# Mutating a minibinder against an ArsR family regulator

A tryptophan stood out on the surface of this target, a bacterial DNA-binding transcriptional regulator of the ArsR family. Its broad ring lay in a largely helical site, among other hydrophobic side chains and bordered by charged ones. The starting design was a helical minibinder of 93 residues.

Target sequence: MRRTPKPMLLDLVFAALSDATRRGLLTRLIDGEATVGELAEPLQMSLPAVSKHLRVLEDAGLLRRRINGRTHYITANPKPLHEAVNWIERHRQMWEGSFDKPASLVERAPPETPAGETGTPEMA

Starting binder: SERIRRAASALFEAVRAVYEEGASRERLERLRRAVRELLELYRARPGHPEIIEALEDGERGVERLLRGEEEKGLSLLLVMLVAVYEIVARERQ

This is the structural model for those sequences.
Amino acid sequence: MRRTPKPMLLDLVFAALSDATRRGLLTRLIDGEATVGELAEPLQMSLPAVSKHLRVLEDAGLLRRRINGRTHYITANPKPLHEAVNWIERHRQMWEGSFDKPASLVERAPPETPAGETGTPEMA
Amino acid sequence: SERIRRAASALFEAVRAVYEEGASRERLERLRRAVRELLELYRARPGHPEIIEALEDGERGVERLLRGEEEKGLSLLLVMLVAVYEIVARERQ
Repeated sequence: MRRTPKPMLLDLVFAALSDATRRGLLTRLIDGEATVGELAEPLQMSLPAVSKHLRVLEDAGLLRRRINGRTHYITANPKPLHEAVNWIERHRQMWEGSFDKPASLVERAPPETPAGETGTPEMA
Repeated sequence: SERIRRAASALFEAVRAVYEEGASRERLERLRRAVRELLELYRARPGHPEIIEALEDGERGVERLLRGEEEKGLSLLLVMLVAVYEIVARERQ
């Protein structure tokens, strides 16, 4: 459960980086500009398959594209990463809680409680 | 799990210190230790190849910073943090 909803753009950043191929593409692009063909070759992927991943990264704002003739030159744009980390910092309980039990740090009351019911504190 | 939570907290704080206060040798060494500690904990457990890969990107980020490649190094650290957060959140689903 989230205490504060993430902004919609940040959802795109987190979703883009949930996939191993896209993480590899982005980390390669942090090292330097590349064409789509240069990105596809070591992955042994078709150009359309790589382009689909790049579009997800581009929609998240994580890369820029420069077109010269038929050649697309891609560079990384780390600015949305800063926004995502700032969001994580503002909600650092969620960072730490991701590595531990569900949000039942205060032992949730045993179910039999006196007057009121408490939500069930469970680890997922 | 408590060891992992503490190691993850230390990692976040170490990255934040480099990001906000700069990449001093002392901060970079602290960061390197934090990344490696969390790596060791996950490597001792089955089923976490994506988290391990993300943390290895963080190791490369530290190496970049030690070589003076500040922008590239910081970018890799941010990728690591976002990726680890998202992967761990997904695995708790």

All structures and outcomes here are model predictions, and experiments might show something different.

The binder's first and fourth helices flanked the target's Trp95. The fourth also ran past the target's Phe14 and Ile30, while the third faced its Arg23. Every mutation was made in the binder, and each variant was compared with the baseline, the best design up to that point.

## Variant 1: I87H

Ile87, in the binder's fourth helix, rested against the target's Arg23. With histidine in its place, the modelled interaction became much weaker. His87 held no lasting contact, although the binder's Ala83 now met Arg23. A flat, polar ring was probably a poor substitute for a branched hydrocarbon beside the arginine's carbon chain.

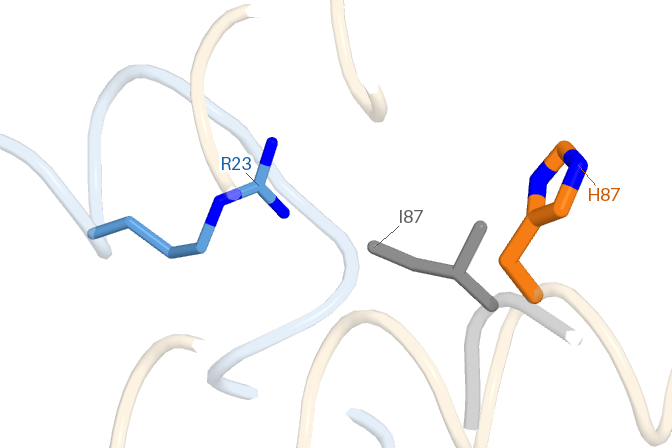
I87H beside the target's Arg23, with the old side chain in gray, the new one in orange and target residues in blue. Only one of the repeated predictions is pictured each time, with dashes for its possible hydrogen bonds; the text goes by what most predictions agree on, which may be fewer bonds.

## Variant 2: I87V

This mutation shortened the same isoleucine, the neighbor of the target's Arg23, by one carbon. The modelled interaction again weakened sharply. Val87 also failed to stay in touch with the target, which suggests that the position needed isoleucine's reach as well as its nonpolar character.

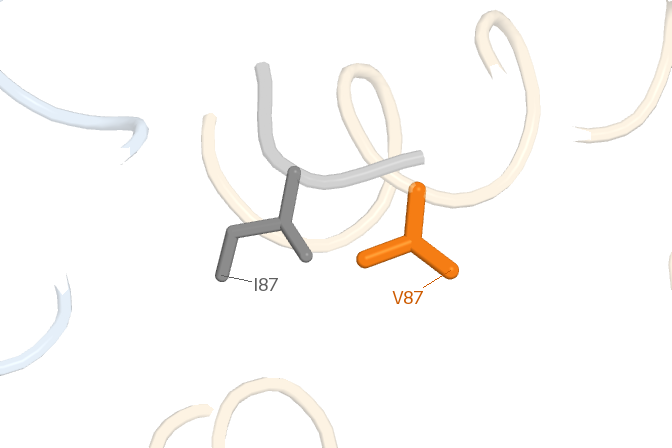
I87V, with the old binder laid onto the new pose and no target residue near enough to draw.

## Variant 3: A8D + A83I

The binder's Ala8, in the first helix, nestled against the target's Trp95 and Phe99, with a backbone hydrogen bond to Trp95. Its Ala83 only grazed the target's Leu17 and Arg23. Together the mutations gave a weaker modelled interaction. The pose shifted, and Ile83 settled against Leu17 and Arg23 while Asp8 lost hold of the target. A charge beside aromatic rings is a plausible cause, but the added bulk at 83 could also have moved the binder.

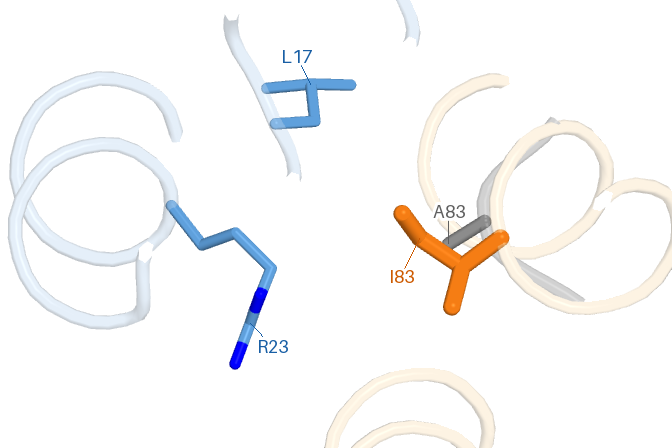
A83I with the target's Leu17 and Arg23.

## Variant 4: Y85M + R90E

In the fourth helix, the binder's Tyr85 lay among the target's Phe14, Trp87, Ile88 and Trp95, and its Arg90 hydrogen-bonded to the backbone of the target's Ser18. The modelled interaction came out far weaker. Met85 kept only Trp95, and Glu90 merely brushed Ser18. Both the lost aromatic packing and the lost hydrogen bond may have contributed.

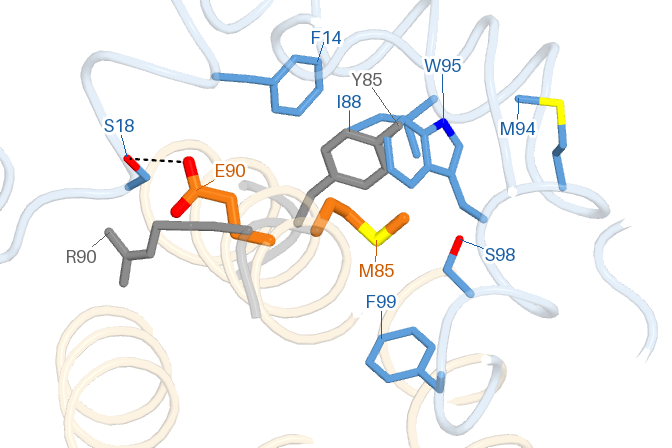
Y85M + R90E with target residues including Phe14, Ser18, Ile88 and Trp95.

## Variant 5: E53D

Glu53, in the binder's third helix, made only glancing contact with the target's Ala20 and Arg23. Shortening it strengthened the modelled interaction, and E53D was carried into the new baseline. Asp53 formed a salt bridge with Arg23, as did the binder's Asp57, while its Glu50 gave one up. The shorter side chain apparently placed its charge where the arginine could reach both aspartates.

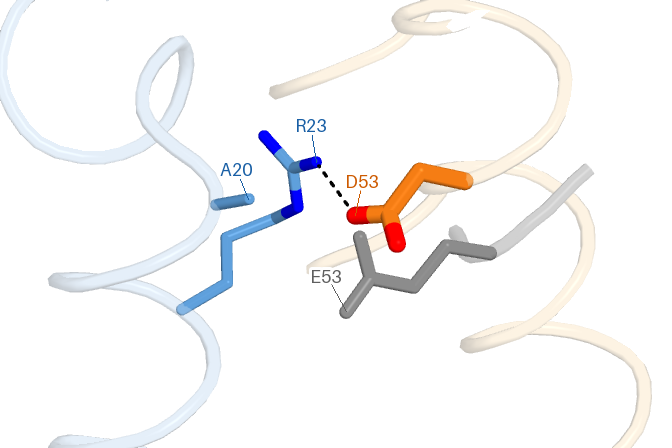
E53D with the target's Ala20 and Arg23.

## Variant 6: L78I + R92E

The binder's Leu78 touched the target's Leu81, His82 and Val85. Near the end of the same helix, the binder's Arg92 leaned on the target's Ser98 and hydrogen-bonded to the backbone of Gly97. A weaker modelled interaction followed. Ile78 no longer reached His82, and Glu92 lost the hydrogen bond and hardly met Ser98. Glutamate cannot donate to a backbone carbonyl as arginine can, though either mutation could have been responsible.

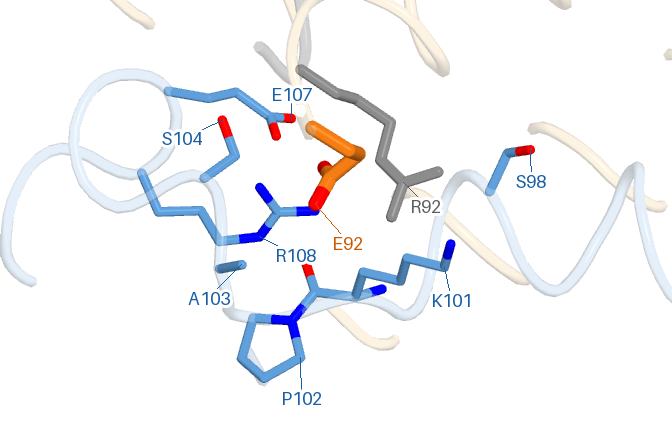
R92E with target residues including Ser98, Lys101 and Pro102.

## Variant 7: R16Y + Y19F

In the first helix, the binder's Arg16 sat near a like charge, the target's Arg92, and its Tyr19 lay against the target's His82 and hydrogen-bonded to it. This pair left the modelled interaction much weaker. Tyr16 met the target's Glu89, but Phe19, lacking the hydroxyl, scarcely contacted His82. The missing hydrogen bond is a likely contributor, although a bulky ring at 16 may have cost something too.

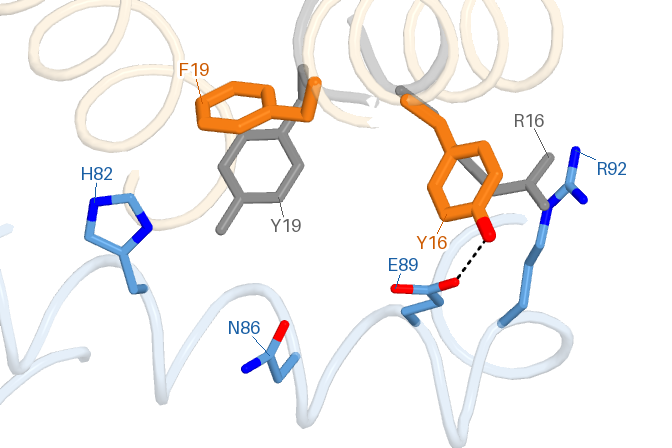
R16Y + Y19F with the target's His82, Asn86, Glu89 and Arg92.

## Variant 8: Y85M

Here the binder's Tyr85 was replaced alone, on a baseline where it touched the target's Phe14, Trp87, Ile88, Met94 and Trp95. The modelled interaction weakened. Met85 kept those neighbors except Trp87. A flexible chain probably filled this aromatic hollow less well than a broad, rigid ring.

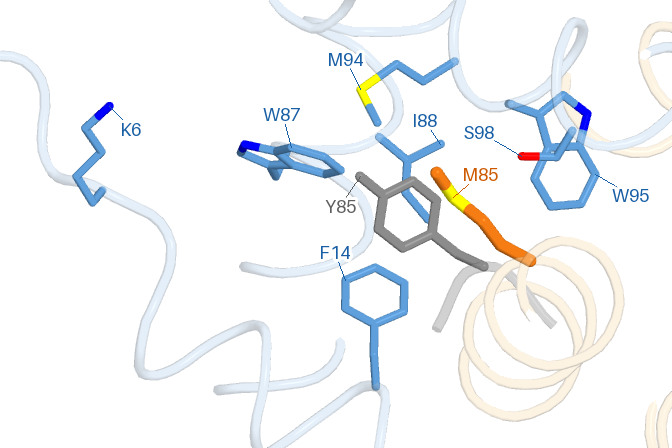
Y85M with target residues including Phe14, Trp87, Ile88 and Trp95.

## Variant 9: V82M

Val82, in the binder's fourth helix, fitted against the target's Val13, Phe14 and Leu17. Methionine made the modelled interaction weaker. It left Val13 and extended to the target's Leu81, Ala84 and Val85, while the binder's Tyr85 lost the target's Ile88. The longer chain may have crowded its neighbors, so touching more residues need not mean a better fit.

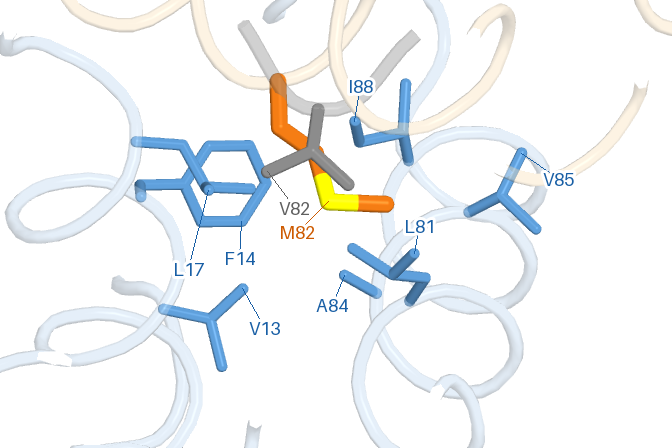
V82M with target residues including Val13, Phe14, Leu17 and Leu81.

## Variant 10: D57E

The binder's Asp57, in the third helix, formed a salt bridge with the target's Arg23. Lengthening it left the modelled interaction essentially unchanged, and the baseline kept aspartate. Glu57 preserved the bridge and also lay against the arginine. Either acid seemed able to deliver the charge from here.

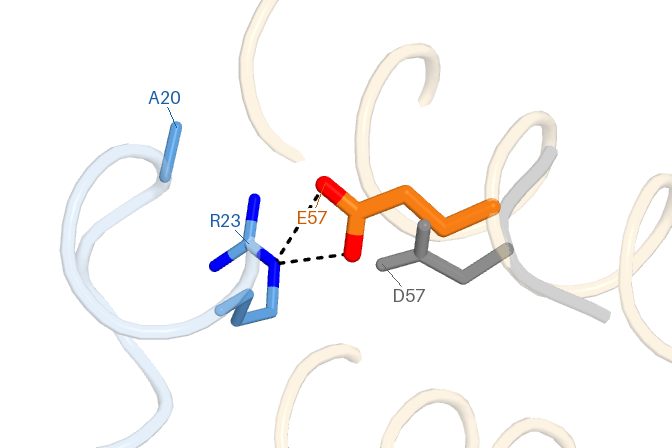
D57E with the target's Ala20 and Arg23.

## Variant 11: Y85K

Lysine replaced the binder's Tyr85 in the hollow lined by the target's Phe14, Trp87, Ile88, Met94 and Trp95. The result was a weaker modelled interaction. Lys85 retained Phe14, Ile88 and Trp95 but missed Trp87 and Met94. As with methionine, a slender chain seemed unable to stand in for the ring, and this one also brought a charge into nonpolar surroundings.

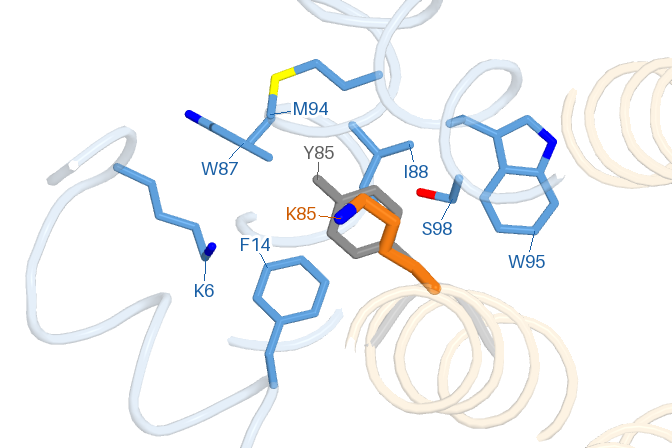
Y85K with target residues including Phe14, Trp87, Met94 and Trp95.

## Variant 12: L81M + R92T

The binder's Leu81 contacted the target's Val85 and Trp95, while its Arg92 touched the target's Ser98 and bonded to the Gly97 backbone. The modelled interaction lost strength. Met81 kept only Trp95, and Thr92 stayed against Ser98 without the hydrogen bond. The binder's Ala8 also came away from Trp95. Looser packing around the tryptophan or the shorter reach at 92 could each account for the decline.

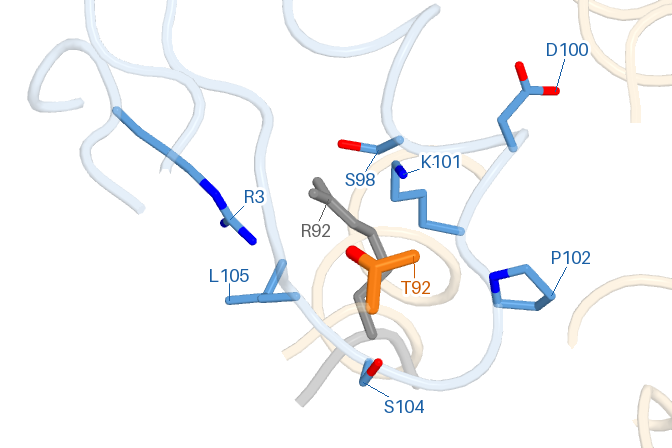
R92T with target residues including Ser98, Asp100 and Pro102.

## Variant 13: R16S + S75H

The binder's Arg16 lay close to the target's positive Arg92, and its Ser75, in the fourth helix, touched only the target's Ile30. The modelled interaction grew stronger, and both mutations joined E53D in the baseline. Ser16 hydrogen-bonded to the target's Glu89, while His75 spanned the target's Ile30, Pro78 and Leu81. Relief of charge repulsion, the new bond and broader packing may all have helped, but the pair was not separated.

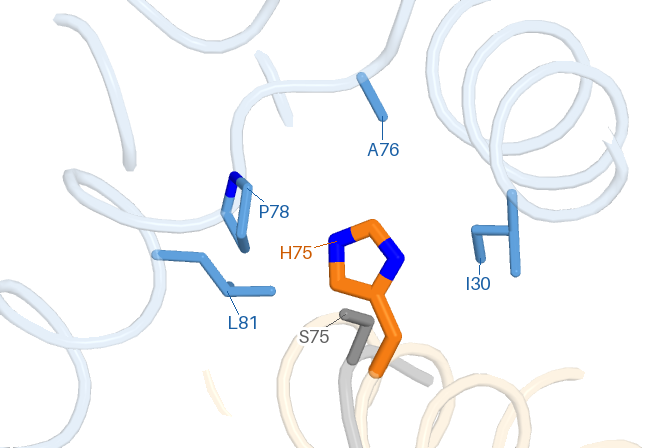
S75H with the target's Ile30, Ala76, Pro78 and Leu81.

## Variant 14: H75R + L76F

The binder's His75 covered the target's Ile30, Pro78 and Leu81, and the adjacent Leu76 met the target's Thr27 and Ile30. Enlarging both weakened the modelled interaction. Arg75 lost Leu81, whereas Phe76 kept the same partners as leucine. The added charge or bulk may have suited this mostly nonpolar patch poorly, though the contacts did not single out a cause.

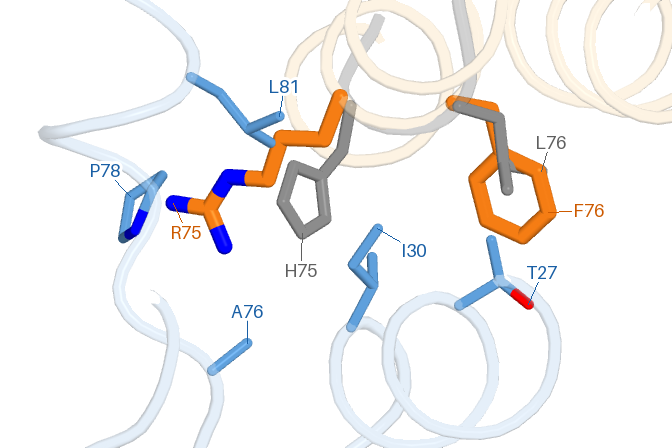
H75R + L76F with the target's Thr27, Ile30, Ala76, Pro78 and Leu81.

## Variant 15: A54E

Ala54, in the binder's third helix, lay at the very edge of contact with the target's Arg23. With glutamate there, the modelled interaction was far weaker. Glu54 formed a salt bridge to Arg23, as did the binder's Glu50, but its Asp53 and Asp57 both lost theirs. The extra acid probably displaced a better arrangement and crowded negative charges together.

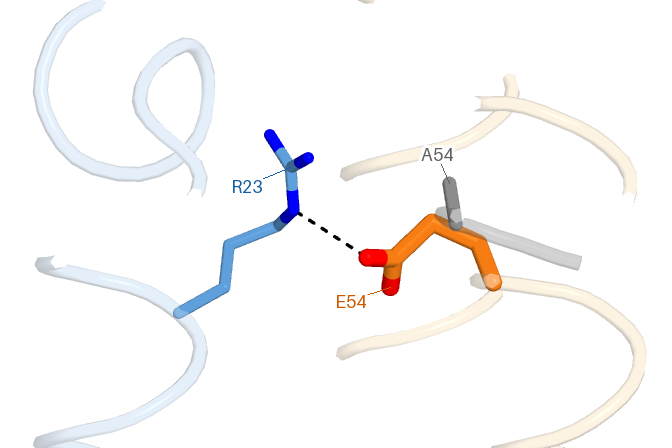
A54E with the target's Arg23.

## Variant 16: K72Q

The binder's Lys72, early in the fourth helix, rested on the target's Ile30 and formed a salt bridge with its Asp31. The modelled interaction held about steady, so the baseline stood. Gln72 kept the Ile30 contact without the bridge, suggesting that this ion pair at the rim added little.

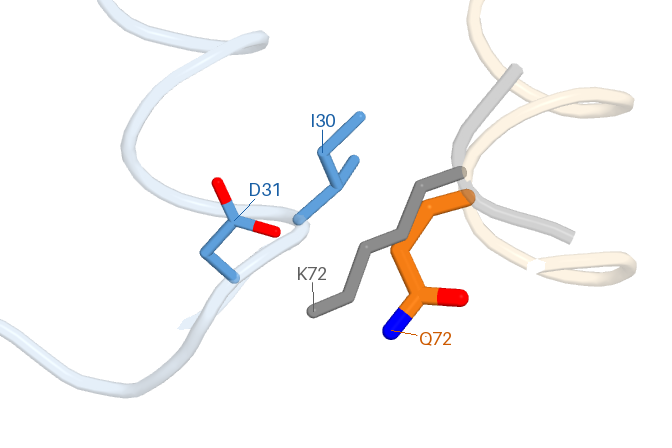
K72Q with the target's Ile30 and Asp31.

## Variant 17: E86D

Glu86, in the binder's fourth helix, lay against the target's Phe14 and Ser18 and formed a salt bridge with its Arg3. Removing one methylene greatly weakened the modelled interaction. Asp86 kept only Phe14, the pose shifted, and the binder's Ile4 and Ala8 both lost the target's Phe99. The Arg3 bridge had also vanished with K72Q at no evident cost, so poorer packing and the shifted pose are likelier explanations.

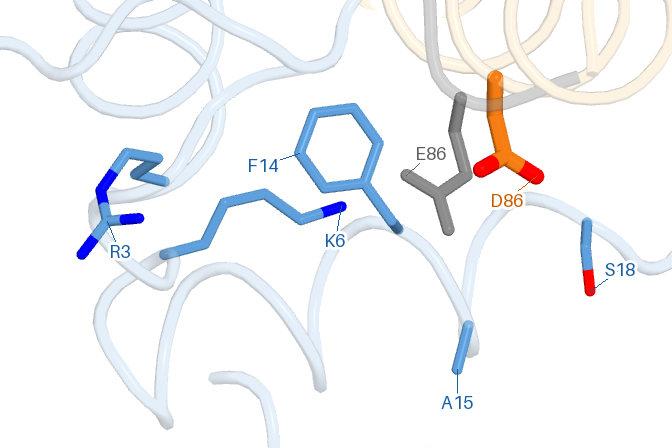
E86D with the target's Arg3, Lys6, Phe14, Ala15 and Ser18.

## Variant 18: H75I

Isoleucine replaced the binder's His75, which touched the target's Ile30, Pro78 and Leu81. The modelled interaction was about as strong as before, and histidine stayed. Ile75 held Ile30 and Pro78 but not Leu81. Neither the imidazole ring nor that particular contact therefore appeared essential.

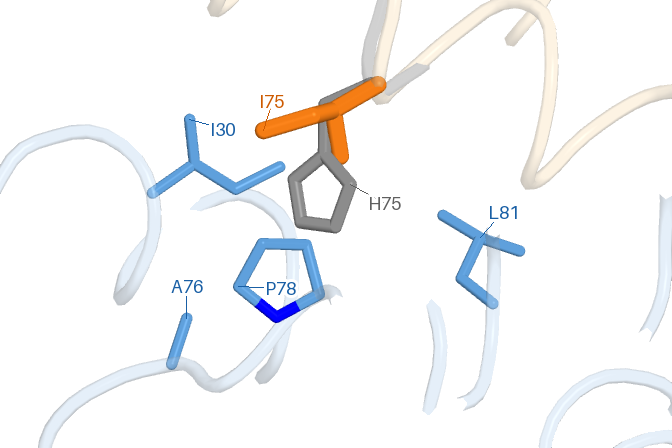
H75I with the target's Ile30, Ala76, Pro78 and Leu81.

## Variant 19: E2R

Glu2, at the start of the binder's first helix, had no persistent target contact in the baseline. Reversing its charge made no appreciable difference to the modelled interaction, and the mutation was not kept. Arg2 found no steady partner either, as expected for a position outside the interface.

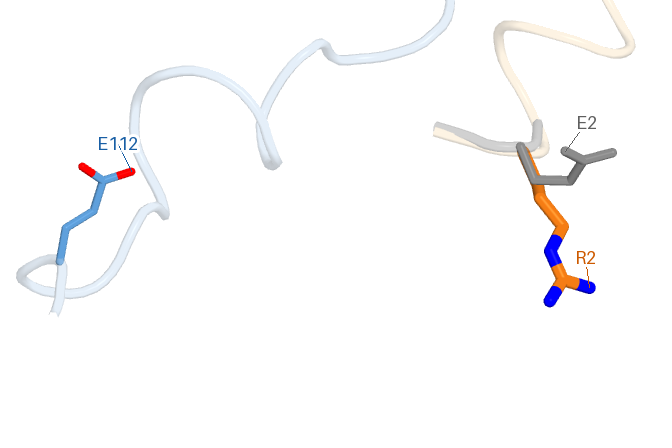
E2R with the target's Glu112.

## The best design and what the target wants

Variant 13, carrying R16S + E53D + S75H, was the best overall. Its modelled interaction was stronger than that of the starting design, and its interface was predicted with confidence.

Final binder: SERIRRAASALFEAVSAVYEEGASRERLERLRRAVRELLELYRARPGHPEIIDALEDGERGVERLLRGEEEKGLHLLLVMLVAVYEIVARERQ

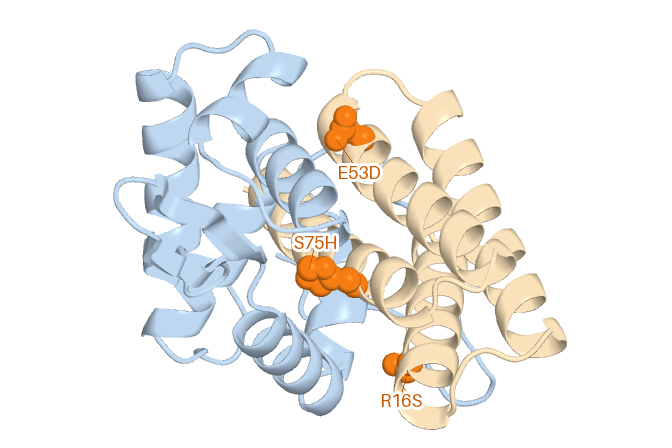
The final complex, with the target in pale blue, the binder in pale orange and side chains that differ from the start as orange spheres.

The predictions favored a closely fitted nonpolar core against the target's Phe14, Trp95 and Phe99. On the binder, that meant tyrosine at 85 over a flexible chain, compact valine at 82, isoleucine's reach at 87 and glutamate's length at 86. The binder's Ala8, Leu78 and Leu81 also belonged to this core, although they were changed only in pairs.

Around the core, the predictions favored well-placed polar groups. The target's Arg23 was best served by aspartate at binder position 53, either acid at 57 and alanine at 54. Serine at 16 and histidine at 75 succeeded as a pair, with isoleucine an equivalent choice at 75. The binder's hydrogen-bonding Tyr19, Arg90 and Arg92 seemed worth keeping, again on evidence from paired mutations, while positions 2 and 72 tolerated the changes tried.

The modelled results argued against shortening side chains that just reached the target, lengthening those that already fitted, placing charges among the target's aromatic rings, and crowding another acid around its Arg23.